Q: The target is a DUF3168 domain-containing protein from Bacillales: MIDLKPEIRQALLNNAALVSLLGGQKIWPEVAPDGTPEPYVTFFELVNVDELYADDQAHGSEIHFQVDVWSKGNTGPIAVEVNKTMETLGFYRTGAVDLYEDDTKTYHKALRYKINLEKE

The starting binder is: GKKLRAIKSEEELRAFIREEVEEYIKKGKLLPSEAEGVIEEVAASAVERFRRMSAKDQRKFVRNFVKVLVAEAKRARERRAQ

A: All structures and binding effects here are predictions, not measurements, and may be mistaken.

Q: Binder E41 forms a salt bridge with target R112. If E to R at position 41 is the only change, does binding stay the same?

A: Yes, predicted binding is about the same. Arginine rests against target V49 but brings a like charge near R112, suggesting the bridge matters little. The starting design remains the current lead.

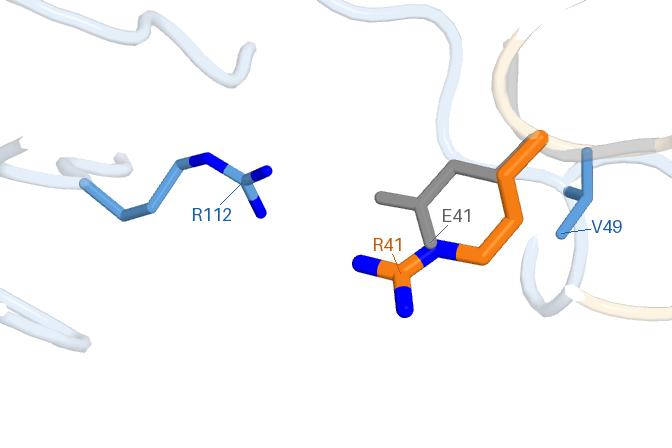
E to R at position 41 near target V49 and R112, with the old side chain gray, the new one orange and target residues blue. These views use one predicted model apiece and draw its polar contacts as dashes; the discussion ignores those that don't recur across predictions.

Q: Binder F65 lies against target F44 and L46. Might F to D at position 65 weaken binding?

A: Yes, far poorer binding is expected. Aspartate still touches F44 and pairs with target R112, but loses L46, while binder A44 and S45 release target V47. A charge probably cannot replace the ring on this hydrophobic patch.

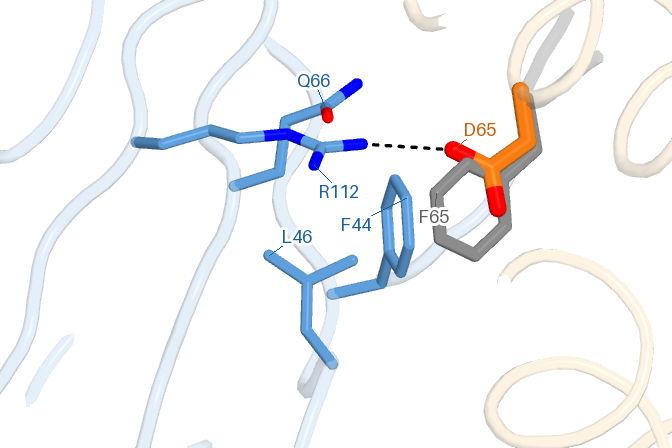
F to D at position 65, with target F44, L46 and R112.

Q: Binder R49 touches target F44, forms a salt bridge with E30 and hydrogen-bonds to the E45 backbone. Does R to Y at position 49 leave binding unchanged?

A: No, predicted binding goes up, and this candidate becomes the current lead. Tyrosine gives up the bridge but keeps the packing and backbone bond, and binder F61 gains target V31. A rigid ring may suit this surface better than a flexible chain.

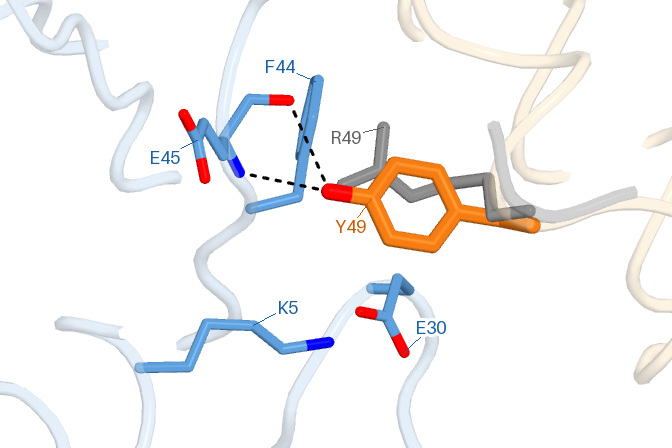
R to Y at position 49, with target E30, F44 and E45.

Q: Binder E41 still pairs with target R112. With E to Q at position 41 as the only difference from the current lead, would binding stay the same?

A: Yes, it should be similar, so the change is not kept. Glutamine makes no lasting target contact, again suggesting a dispensable bridge.

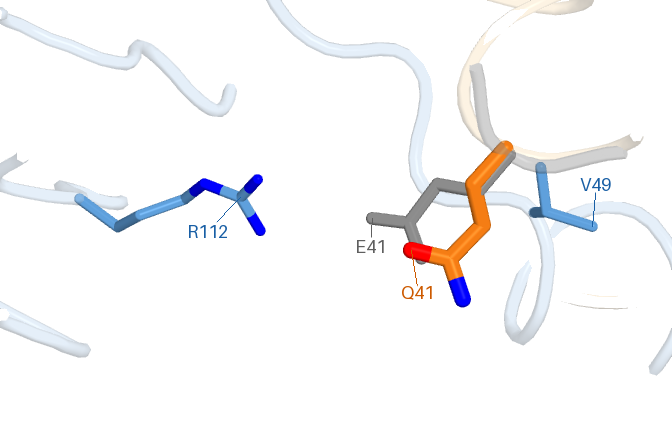
E to Q at position 41, with target V49 and R112.

Q: Binder V68, in helix 3, touches target A110. Might V to F at position 68 bind more poorly?

A: Yes, much weaker binding is predicted. The ring also reaches target V97 and R112, but contacts with target V31 and V47 are lost elsewhere. Its bulk may keep the binder from settling.

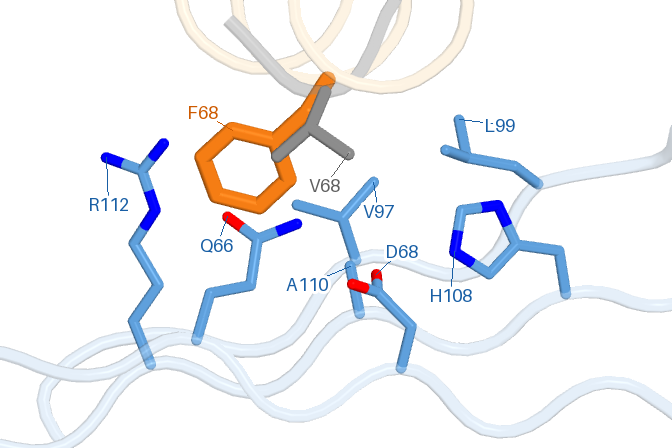
V to F at position 68, with target V97, A110 and R112.

Q: Binder S45, in helix 2, hydrogen-bonds to the backbone of target V47. Does S to Y at position 45 leave binding unchanged?

A: No, predicted binding falls sharply. No reliable bound arrangement emerges, so contacts cannot explain it, though the ring may simply lack room.

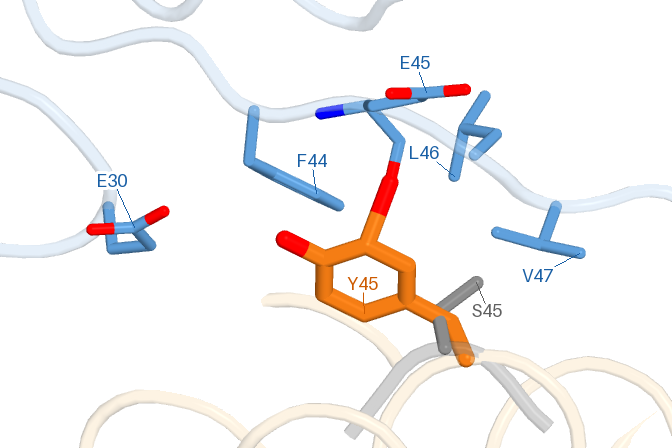
S to Y at position 45, with target F44, E45, L46 and V47.

Q: Binder A71 sits against target V97. If A to I at position 71 is the sole change, does binding hold steady?

A: No, it is predicted to drop greatly. Isoleucine touches target V97 and L99, but binder K67 loses its bond to the target Y100 backbone. The larger residue may push helix 3 off that strand.

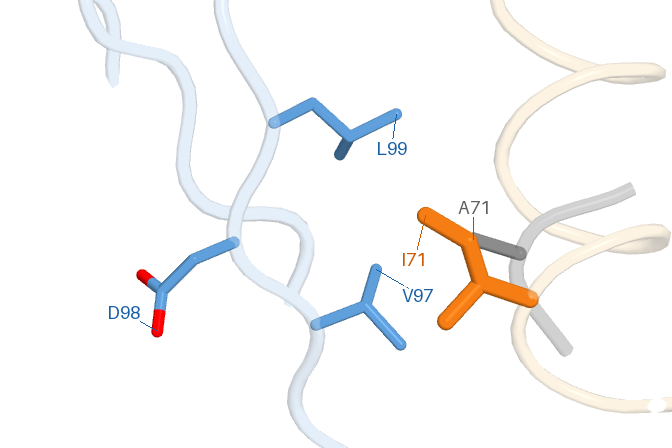
A to I at position 71, with target V97 and L99.

Q: Binder N64 touches target W70 and hydrogen-bonds to H108. Might N to L at position 64 weaken binding?

A: Yes, far poorer binding is expected. Leucine touches both without the hydrogen bond. Its branched, nonpolar side chain may fit awkwardly against these rings.

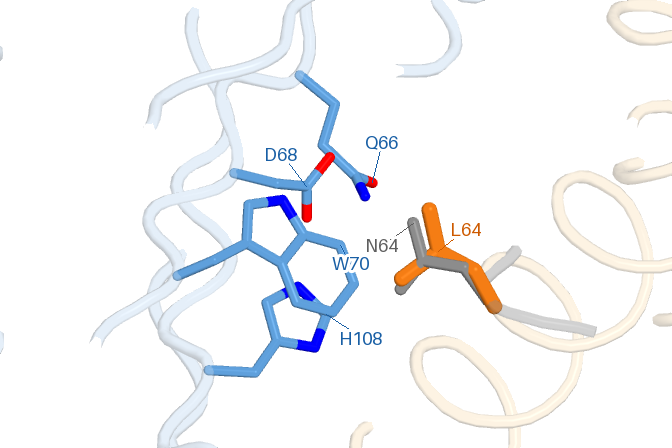
N to L at position 64, with target W70 and H108.

Q: Does N to P at position 64, replacing that same asparagine beside target W70 and H108, leave binding unchanged?

A: No, predicted binding rises, and the current lead now carries Y49 and P64. Proline touches W70, and binder V68 gains target L99. The H108 bond disappears here too, so its loss alone is unlikely to explain leucine's result. Compactness may be what helps, although proline often strains helices.

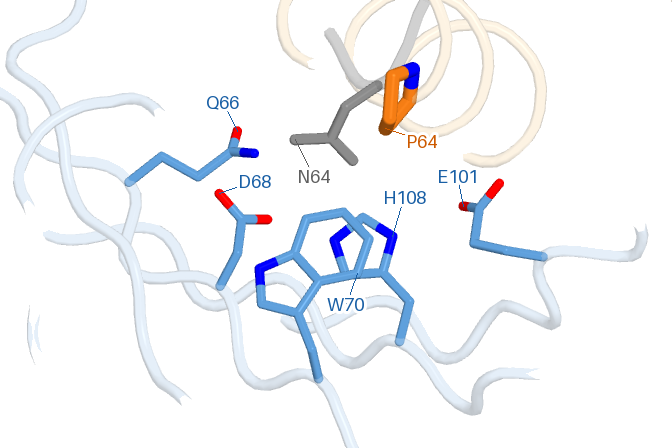
N to P at position 64, with target W70 and H108.

Q: Binder F61 nestles against target E30, V31 and F44. If F to W at position 61 is the only difference, does binding stay the same?

A: No, a large decrease is predicted. Tryptophan keeps E30 and F44 but loses V31, suggesting the site fits the smaller ring.

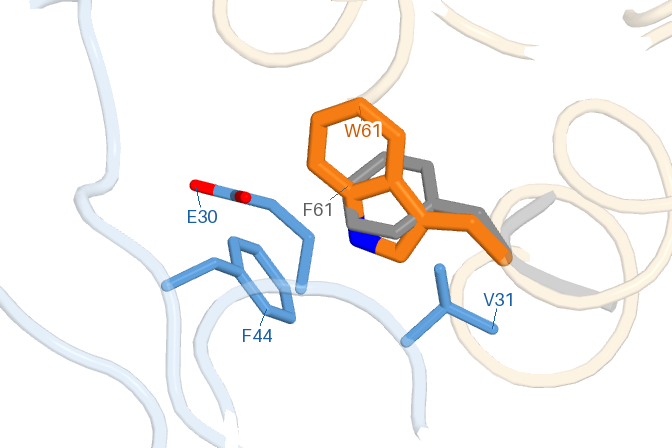
F to W at position 61, with target E30, V31 and F44.

Q: Binder E41 pairs with target R112 in this lead too. Might E to Q at position 41 now weaken binding?

A: No, binding should be similar, and E41 stays. Glutamine trades the bridge for contact with target V49, consistent with a tolerant position.

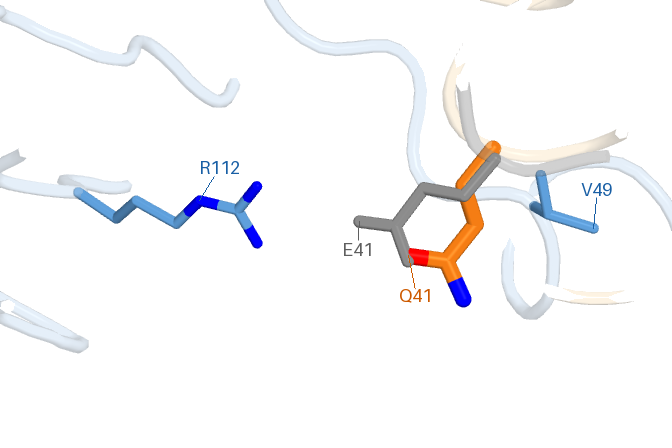
E to Q at position 41, with target V49 and R112.

Q: Binder R75 hydrogen-bonds to the backbone of target A96. Does R to W at position 75 leave binding unchanged?

A: No, predicted binding goes down. Tryptophan finds no stable partner, probably because it lacks arginine's flexible reach to the backbone.

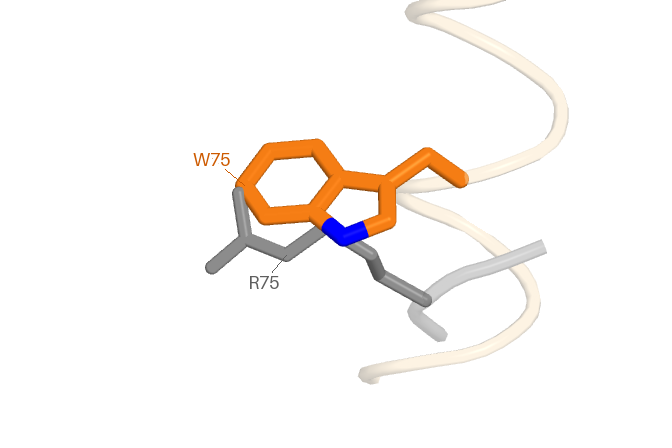
R to W at position 75, with the old binder laid onto the new pose and no target residue close enough to draw.

Q: Binder S45 still bonds to the target V47 backbone. With only S to T at position 45, would binding remain the same?

A: Yes, roughly, in the prediction, so serine stays. Threonine has no lasting contact, but the binder shifts, and its K27 and K29 form salt bridges with target D102. These may offset the lost contacts.

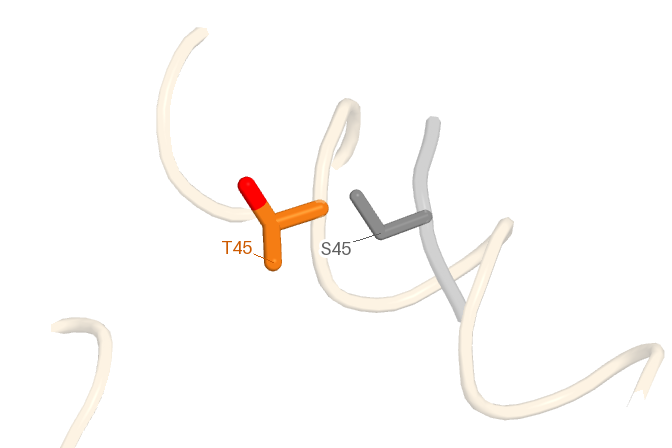
S to T at position 45, with the old binder laid onto the new pose and no target residue close enough to draw.

Q: Binder A44 touches target V47. Might the candidate with A to R at position 44 bind more poorly?

A: No, similar binding is expected, and the current lead stands. Arginine touches the same valine, and its charge apparently adds nothing.

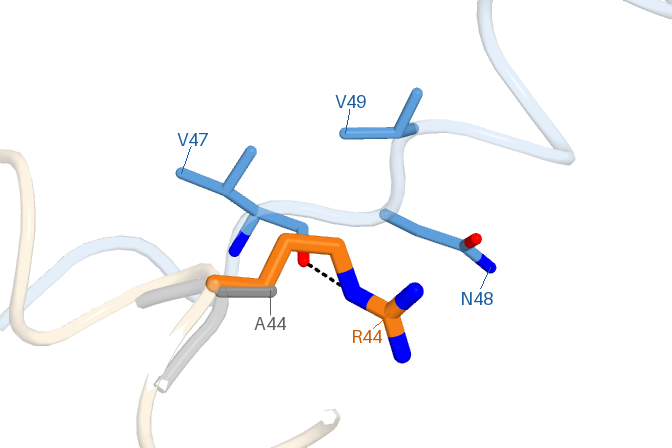
A to R at position 44, with target V47, N48 and V49.

Q: Does S to W at position 45, replacing the serine bonded to target V47, leave binding unchanged?

A: No, predicted binding drops steeply. Tryptophan lies on target F44, E45 and L46, while binder Y49 loses its hold on F44 and the E45 backbone. Since threonine is tolerated and tyrosine is not, bulk is the likely problem.

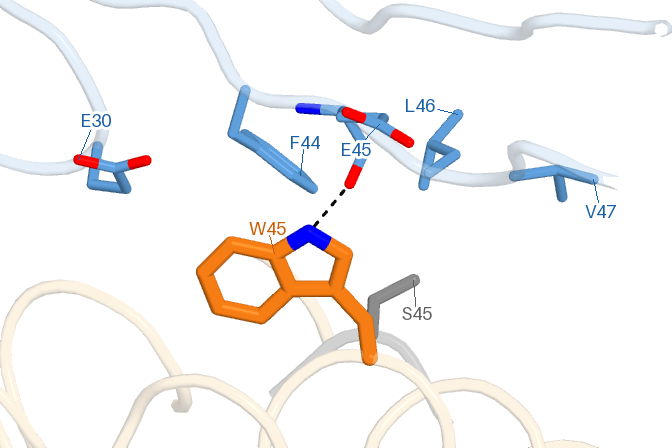
S to W at position 45, with target F44, E45, L46 and V47.

Q: Binder A44 still rests on target V47. If A to I at position 44 is the only change, does binding stay the same?

A: Yes, it should be about level, so alanine stays. Isoleucine reaches target V49 as well as V47, but the extra packing seems to bring little.

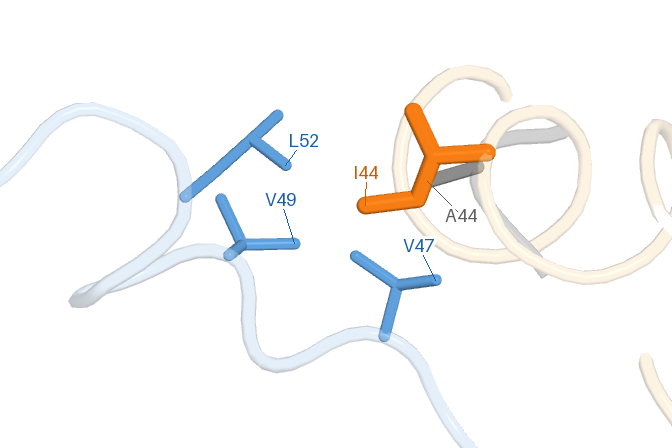
A to I at position 44, with target V47, V49 and L52.

Q: Binder K60 forms a salt bridge with target D34 and hydrogen-bonds to the A32 backbone. Might K to Y at position 60 weaken binding?

A: Yes, far weaker binding is expected. The candidate cannot be placed reliably on the target, so its contacts are unknown. Losing lysine's grip on this acidic loop is one possible cause.

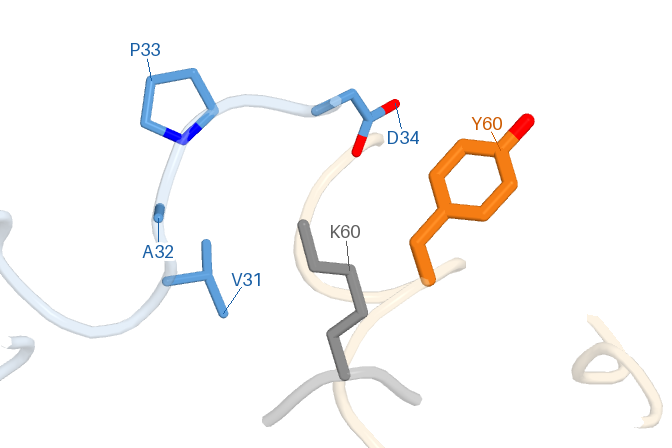
K to Y at position 60, laid onto the earlier design's pose, with target V31, A32, P33 and D34.

Q: Which design comes out best?

A: The one with R to Y at position 49 and N to P at position 64. It is predicted to bind far better than the start, with a confidently modelled interface: GKKLRAIKSEEELRAFIREEVEEYIKKGKLLPSEAEGVIEEVAASAVEYFRRMSAKDQRKFVRPFVKVLVAEAKRARERRAQ

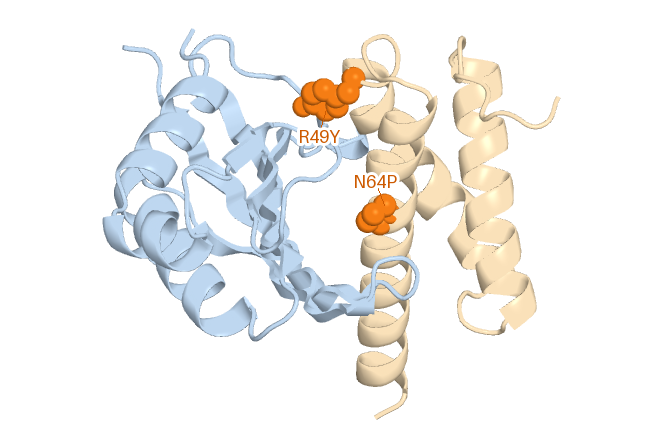
The final complex, with the target pale blue, the binder pale orange and the changed side chains as orange spheres.

Q: What does this target want from a binder?

A: The predictions favor an aromatic cluster of binder Y49, F61 and F65 around target F44, with a compact proline at position 64 against target W70. Around that core, they favor long, positively charged side chains: binder K60 at target D34 and binder R75 at the target A96 backbone.

They also favor small residues at binder positions 45, 68 and 71, where added bulk can cost contacts elsewhere, while positions 41 and 44 accept varied side chains without gain. They argue against large rings at 45 or 68, tyrosine at 60, tryptophan at 61 or 75, leucine at 64, aspartate at 65 and isoleucine at 71.